Biochemist: The target is a YdbC family protein from Halobacillus: MIIKWIVCNVPESKKEEFSYAQSRWKSLSYIKGFLGQIGGWDSQMSSKAGILSFWKDFKSYRAFMENDHDKIFETIRQANTYRNISVEIFSKTVTLSGADIIDSLKRATFARVATYTVPITMTGHVEEMQEKLEEGLSYQDVFASVSSKDKENKCLLASFGRSRDSYQKHVDHTFSLLRRQPNSSKESLEIAETLLELEEDWLII
The starting nanobody is: QVQLQESGGGLVQAGGSLRLSCAASGNTSNLYVMGWYRQAPGKEREFVAAITRSGGAEYADSVKGRFTISRDNAKNTVYLQMNSLKPEDTAVYYCASMFNNYWGQGTQVTVSS

Predicted complex (target, then binder):
């Protein structure tokens, strides 16, 4: 499963236009190998939009980018709504908690995305997290994925909360997963976190 | 990786024209949507134009009808033709690979009144 992580920096004056444009990606539901897309605004940085897009495999994702993306992008005209865009592709995804991505997206009330870099020599990091699962994950859906680029492994941890009342518990348990993956004790992880207030109209299945 | 290099900036009088170029080098197989952004002193960076691999173009309202984005996929080069330049077009212009998060270093455009 492929995870596409999209971050846009959106001026306050453009947020409504951005949100409308984002809701118009609904034709993705007819694209072969598309599994689902969800997104919203960062609770801490109001100018930051985050979108998670899920694809069956890299072959289906590349076919979309080569054959379908440009027509949809041209029709929606979203580029004028953000100051910049960052897009990262993660290709080796494992499920740490939960069963089905479609059900996870449908029931999510918020999403948390953590990204960080580990040295290329730190192999099996995601597999080790999978082996070290804790009971504390039973109330959330959690996915981990890796991208190898520039002699580094970039890791993504995406988690979907089922209740806003469990927000603090969700944050604490996700950090517990990261802390239980000790690498060299001489290196600290720099973690980029985004907590998404999900927009119902951005959900595409 | 991908490196983006802008050229063609300079000083021009109002009503004049400039043509910017952006040459891409390195692993260019994934350059789907390319764009131009600009940043004036004391302002935030703003969108100018984008072009898809198939040639579909989008423009900011402030430049529509005056600027034309084009690309040569064989040369991995993107162009911005700027006509009827105004003093408010004065900025550093950046080329971007929008879906790979690659940015050029920028080229200065100065439009004198």
């Amino acid at each position: 499963m492929i995870i596409k992580w999209i971050v846009c920096n959106v001026p306050e004056s453009k947020k409504e236009e951005f949100s409308y444009a984002q809701s118009r990606w609904k034709s993705l539901s007819y694209i072969k190998g598309f599994l689902g897309q969800i997104g919203g605004w960062d609770s801490q940085m109001s100018s930051k939009a985050g979108i998670l897009s899920f694809w069956k495999d890299f072959k289906s994702y590349r076919a979309f980018m080569e054959n379908d993306h440009d027509k949809i992008f041209e029709t929606i005209r979203q580029a004028n709504t953000y100051r910049n865009i960052s897009v990262e592709i993660f290709s080796k995804t494992v499920t740490l908690s939960g069963a089905d991505i479609i059900d996870s997206l449908k029931r999510a009330t918020f999403a948390r995305v953590a990204t960080y870099t580990v040295p290329i020599t730190m192999t099996g990091h995601v597999e080790e997290m999978q082996e070290k699962l804790e009971e504390g994950l039973s109330y959330q859906d959690v996915f981990a994925s890796v991208s190898s680029k520039d002699k580094e492994n970039k890791c993504l941890l995406a988690s979907f909360g089922r209740s806003r009342d469990s927000y603090q518990k969700h944050v604490d348990h996700t950090f517990s997963l990261l802390r239980r993956q000790p690498n060299s004790s001489k290196e600290s992880l720099e973690i980029a976190e985004t907590l998404l207030e999900l927009e119902e109209d951005w959900l595409i299945i | 990786q991908v490196q983006l290099q802008e050229s063609g900036g300079g000083l021009v009088q109002a009503g004049g024209s400039l043509r910017l170029s952006c040459a891409a080098s390195g692993n260019t197989s994934n350059l789907y949507v390319m764009g131009w952004y600009r940043q004036a002193p004391g302002k935030e960076r703003e969108f100018v134009a984008a072009i898809t691999r198939s040639g579909g173009a989008e423009y900011a309202d402030s430049v529509k009808g005056r600027f034309t984005i084009s690309r040569d996929n064989a040369k991995n080069t993107v162009y911005l033709q700027m006509n009827s330049l105004k003093p408010e077009d004065t900025a550093v212009y950046y080329c971007a690979s929008m879906f790979n998060n690659y940015w050029g270093q920028g080229t200065q455009v100065t439009v004198s009144s």
Where do they meet?

Structural biologist: On a helical stretch of the target from Met65 to Asn80, and the strand from Arg83 to Val87. All structures and binding outcomes here are computed, not measured. Numbering is sequential along each chain, not an antibody scheme. Substitutions are always in the nanobody, and the residues they touch are the target's. Each variant is compared with the parent, the best design so far.

Biochemist: In CDR2, Glu58 lies against Arg77 and Ala79 and hydrogen-bonds to the Asn80 backbone. Is binding impaired by Glu58Gln?

Structural biologist: Not at all; it's predicted to be enhanced, so this becomes the parent. Gln58 bonds to the backbone of Phe73, Gln78 and Ala79, and packs against Phe73. Its amide can donate hydrogen bonds as well as accept them, which probably suits exposed backbone better than a carboxylate.

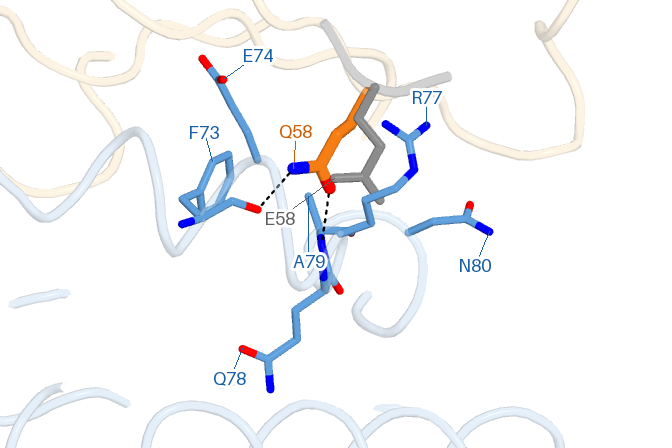
Glu58Gln near Phe73 and Arg77 to Asn80, with the old side chain gray, the new one orange and target residues blue. In every panel, a dashed line is a polar contact in that particular model; some don't hold up in repeat predictions, and the text doesn't count them.

Biochemist: Thr52 in CDR2 touches Asp70 and Phe73 and bonds to Glu74, while Tyr59 grazes Asn80, and Asn101 grazes Val87 and Glu88. Do Thr52Ser, Tyr59Phe and Asn101Val together impair binding?

Structural biologist: Yes, severely in the prediction. Val101 settles against Val87 and Phe59 stays marginal. Ser52 keeps the Glu74 bond but loses Phe73, so threonine's methyl may matter, though it isn't tested alone.

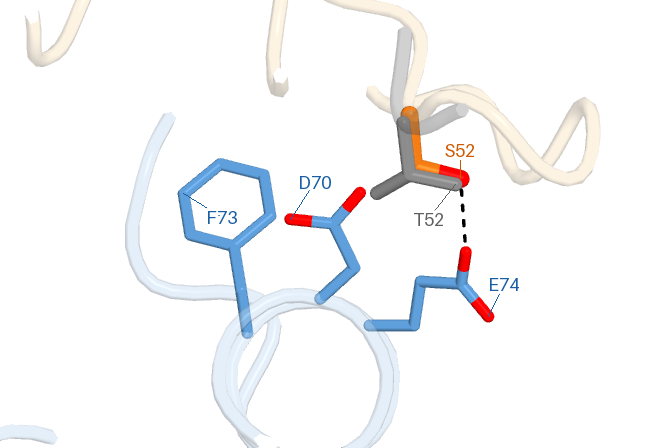
Thr52Ser beside Asp70, Phe73 and Glu74.

Biochemist: Tyr32 in CDR1 rests on Met65 and Glu66; Phe99 in CDR3 nestles among Met65, His69, Phe73, Ile85 and Val87. Should Tyr32Asn with Phe99Leu and Asn101Leu be avoided?

Structural biologist: Yes, predicted binding plummets. No reliable pose emerges, so blaming the lost aromatic rings is only a guess.

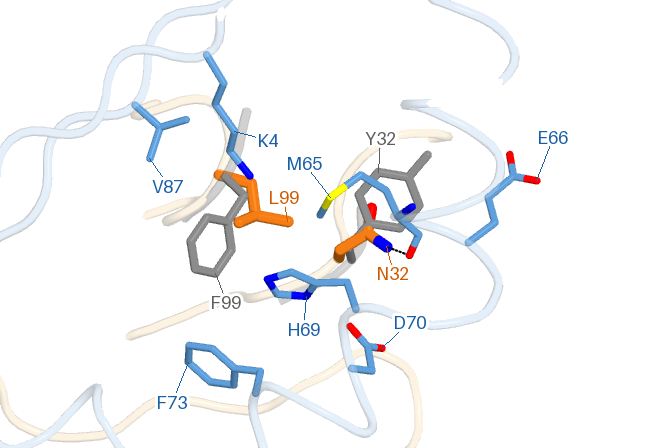
Phe99Leu and Tyr32Asn near Met65, His69 and Phe73.

Biochemist: Val33 touches Phe73, and Gly56 brushes Glu74. What do you expect from Tyr32Val, Val33Met and Gly56Tyr?

Structural biologist: Probably greatly diminished binding, again with no dependable pose. Larger residues at 33 and 56 might crowd the helix.

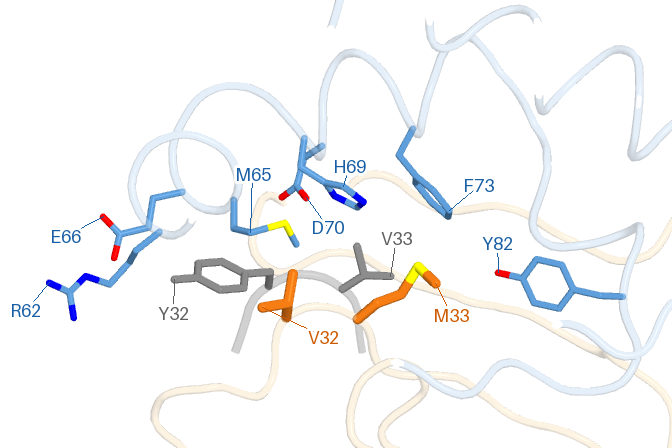
Tyr32Val and Val33Met near Met65, Glu66 and Phe73.

Biochemist: Ser54 bonds to Glu74. Is binding impaired by Ser54Arg with Thr52Ser and the reversion Gln58Glu?

Structural biologist: Yes, it's predicted to weaken, despite a salt bridge from Arg54 to Glu74. Ser52 again loses Phe73, and Glu58 gives up the Phe73 and Gln78 backbone bonds; either could contribute.

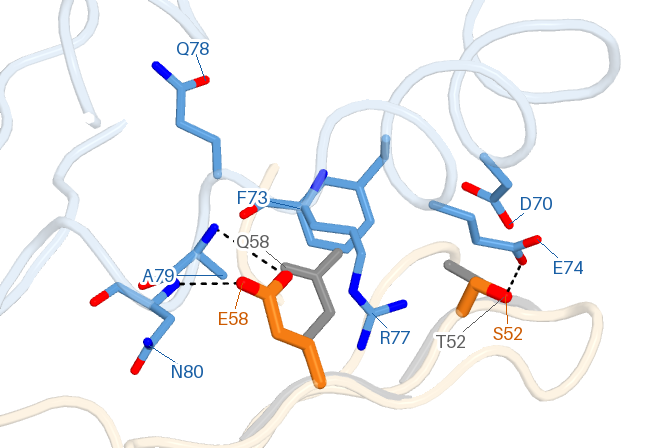
Gln58Glu and Thr52Ser near Phe73, Glu74 and Ala79.

Biochemist: Arg53 bonds to Asp70 through its backbone. Does Arg53His with Val33Met and Asn101His impair binding?

Structural biologist: Yes, predicted binding falls sharply, and the pose is too uncertain to explain it. Met33 recurs, making it a suspect.

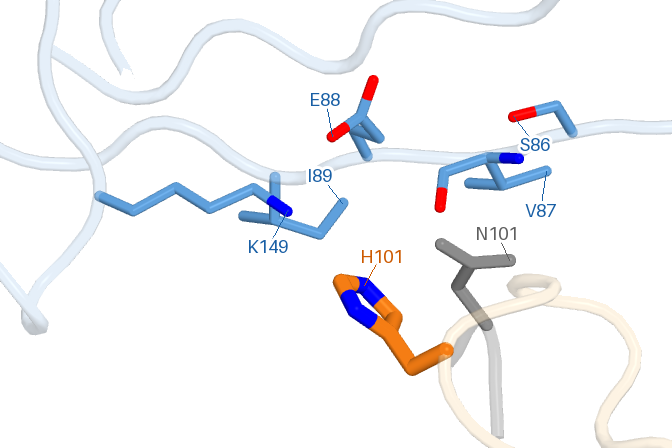
Asn101His beside Ser86, Val87 and Glu88.

Biochemist: Tyr59 hardly reaches Asn80. Should Tyr59Ile be avoided?

Structural biologist: Not necessarily; it's predicted to be neutral, and the parent stays. Ile59 bonds to Asn80 through its backbone, so the side chain seems to matter little.

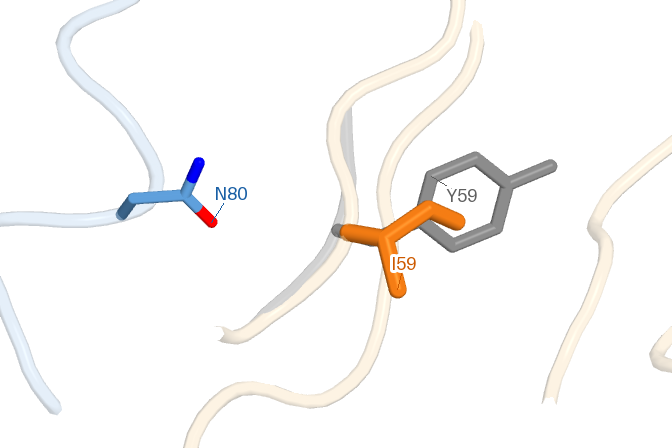
Tyr59Ile beside Asn80.

Biochemist: And the expected outcome of Gln58Val, at the residue bonded to the backbone of Phe73, Gln78 and Ala79?

Structural biologist: Probably diminished binding. Valine still touches Phe73, but its side chain cannot hydrogen-bond, and packing apparently doesn't compensate.

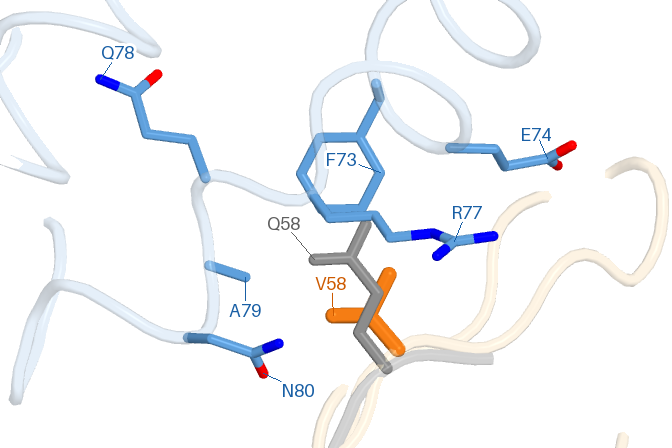
Gln58Val near Phe73, Gln78 and Ala79.

Biochemist: Back to the residues facing Asp70, Glu74 and the patch around Phe73. Is binding impaired by Arg53Lys, Ser54Tyr and Phe99Leu?

Structural biologist: Yes, heavily in the model. Lys53 gains a salt bridge with Glu66, but Tyr54 loses the Glu74 bond. Leu99 retains only Met65 and His69, suggesting it is too small to span the patch.

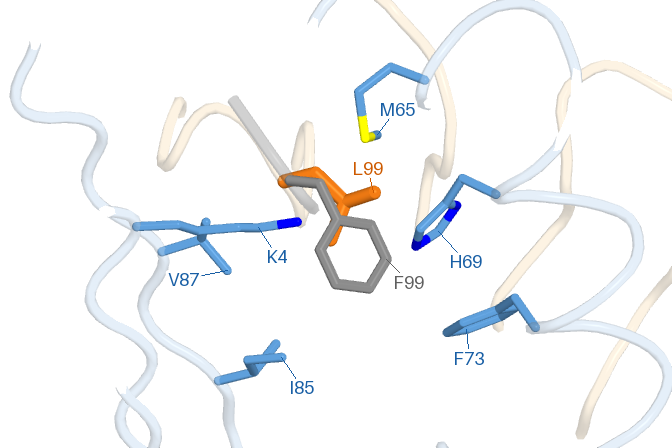
Phe99Leu among Met65, His69, Phe73, Ile85 and Val87.

Biochemist: Ser29 has no lasting contact, Tyr32 rests on Met65 and Glu66, and Phe99 fills that patch. Do Ser29Phe, Tyr32Trp and Phe99Tyr impair binding?

Structural biologist: No, they improve predicted binding, and all carry forward into a new parent. Phe29 still has no steady partner, and Trp32 keeps the same ones. Tyr99 preserves the packing while adding a hydrogen bond to His69 and a backbone pairing with Val87. That looks the likeliest gain, but it isn't isolated.

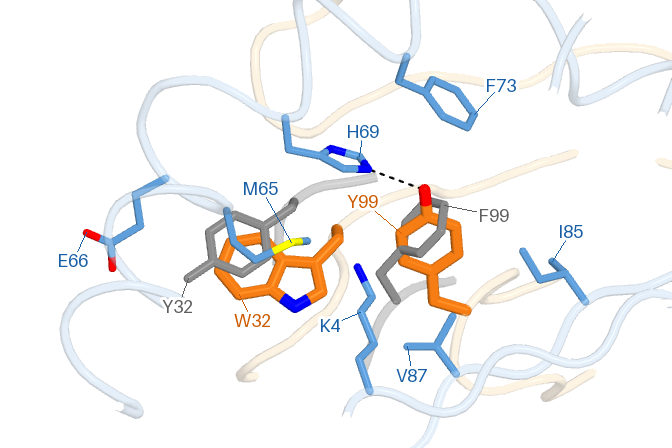
Phe99Tyr and Tyr32Trp near Met65, Glu66, His69 and Val87.

Biochemist: Thr52 still sits against Asp70 and Phe73, bonded to Glu74. Should Thr52His be avoided?

Structural biologist: Yes, predicted binding drops steeply, leaving no trustworthy pose. The ring may be too bulky this close to the helix.

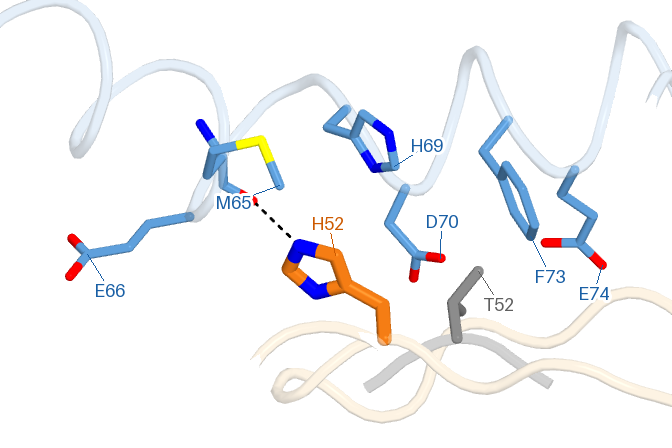
Thr52His near Asp70, Phe73 and Glu74.

Biochemist: What is expected of Val33Tyr, where valine meets Phe73?

Structural biologist: Probably much weaker binding. Tyr33 still touches Phe73, but the nanobody shifts, and its Thr52 loses the Glu74 bond. The original fit seems to leave no room for a ring.

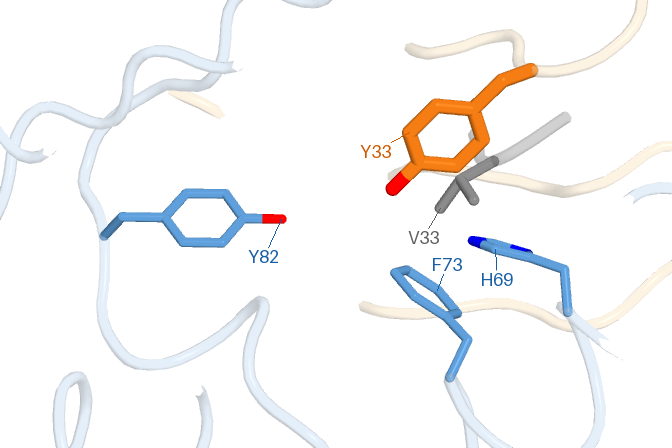
Val33Tyr beside His69, Phe73 and Tyr82.

Biochemist: Trp32 covers Met65 and Glu66, Ser54 now bonds to Asp70 and Glu74, and Gln58 to the Phe73 and Ala79 backbone. Is binding impaired by Trp32Tyr, Ser54His and Gln58Asn?

Structural biologist: No, it's predicted to be roughly preserved, and the parent stays. Tyr32 keeps Met65, His54 keeps Asp70, and Asn58 bonds to the Glu74 backbone instead. A shorter amide may serve, and tryptophan appears dispensable in this combination.

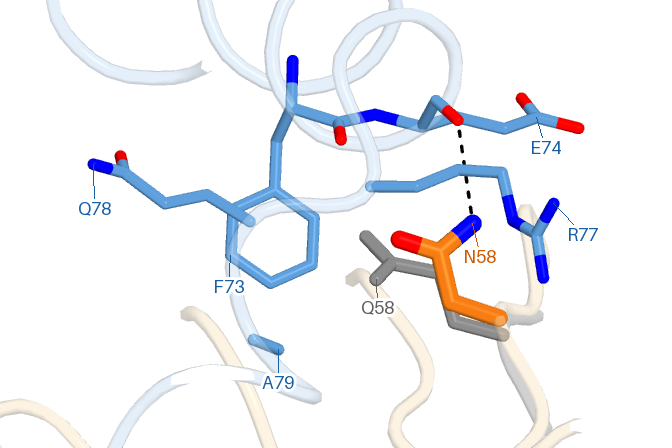
Gln58Asn near Phe73, Glu74 and Arg77.

Biochemist: Val33 meets Phe73, Arg53 now just skims Asp70, and Ser54 holds both acids. Do Val33Pro, Arg53Tyr and Ser54Thr impair binding?

Structural biologist: Yes, predicted binding declines. Pro33 adds His69, and Tyr53 and Thr54 bond to Asp70, but the nanobody's Trp32 comes off Met65 and Glu66. Proline might reshape CDR1.

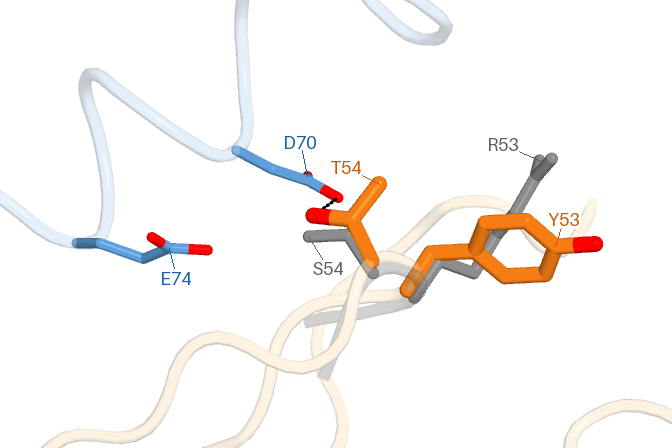
Ser54Thr and Arg53Tyr beside Asp70 and Glu74.

Biochemist: Tyr99 spans His69 to Val87, while Val33 and Gln58 both touch Phe73. Should Val33Tyr with Gln58Val and Tyr99Ile be avoided?

Structural biologist: Yes, modelled binding drops a long way. The pose moves; Tyr33 and Val58 keep Phe73, but Ile99 only grazes Val87 and Ile89. The other substitutions each hurt alone, so isoleucine's share is unclear.

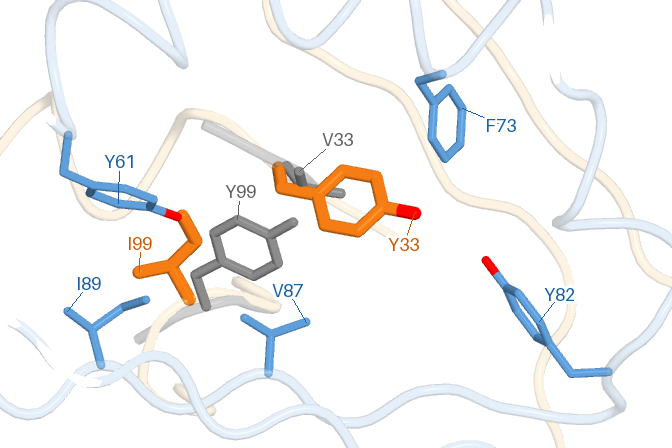
Tyr99Ile and Val33Tyr near Phe73, Val87 and Ile89, with the parent overlaid.

Biochemist: What about Ser54Thr alone, at the serine bonded to Asp70 and Glu74?

Structural biologist: Probably unchanged binding, so the parent stays. Thr54 keeps Asp70 and lets go of Glu74, suggesting that bond is expendable and the earlier decline owes more to Pro33 or Tyr53.

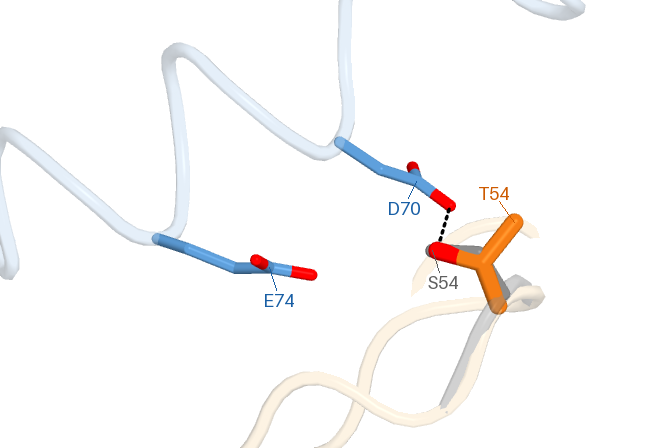
Ser54Thr beside Asp70 and Glu74.

Biochemist: Ala50 scarcely touches Ala79, Gly56's backbone bonds to Glu74, and Tyr99 occupies its patch. Is binding impaired by Ala50Ile, Gly56Tyr and Tyr99Ser?

Structural biologist: Yes, the predicted loss is large. In a shifted pose, Ile50 meets Phe73 and Tyr56 meets Glu74, but Ser99 makes only glancing contact. The emptied patch and added CDR2 bulk could both contribute.

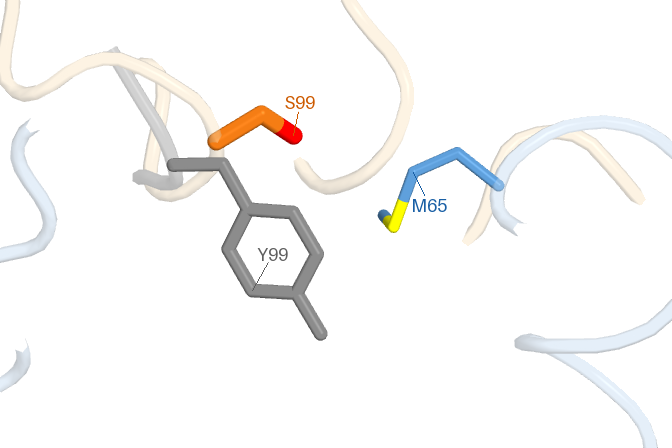
Tyr99Ser near Met65, with the parent overlaid.

Biochemist: Which design is best overall?

Structural biologist: The one carrying Ser29Phe, Tyr32Trp, Glu58Gln and Phe99Tyr, predicted to bind far better than the start, with a confidently modelled interface: QVQLQESGGGLVQAGGSLRLSCAASGNTFNLWVMGWYRQAPGKEREFVAAITRSGGAQYADSVKGRFTISRDNAKNTVYLQMNSLKPEDTAVYYCASMYNNYWGQGTQVTVSS

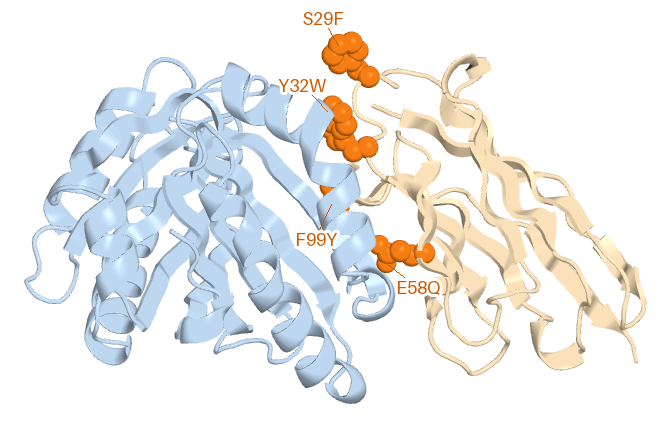
The final complex, target pale blue and nanobody pale orange, with side chains that differ from the start as orange spheres.

Biochemist: So what does this target want from a binder?

Structural biologist: The predictions favor an aromatic residue at nanobody position 99, spanning the target's Met65, His69, Phe73, Ile85 and Val87, with tyrosine also bonding to His69. Another aromatic at 32 covers Met65. At 58 they favor a neutral amide that can bond to the target's backbone, over glutamate or valine. Compact Val33 and Thr52 suit the close approach to Phe73, and a polar residue at 54 engages Asp70, while 59 seems tolerant.

The nanobody's framework contributes too, with Tyr37 and Glu44 against the target's Arg83 and Phe47 against Ala79 and Asn80, though these go untested. The clearest things to avoid are rings at 33 and 52. Replacing the aromatics at 32 or 99 with smaller residues, or enlarging Gly56, also looks unfavorable, but that evidence comes only from combined substitutions.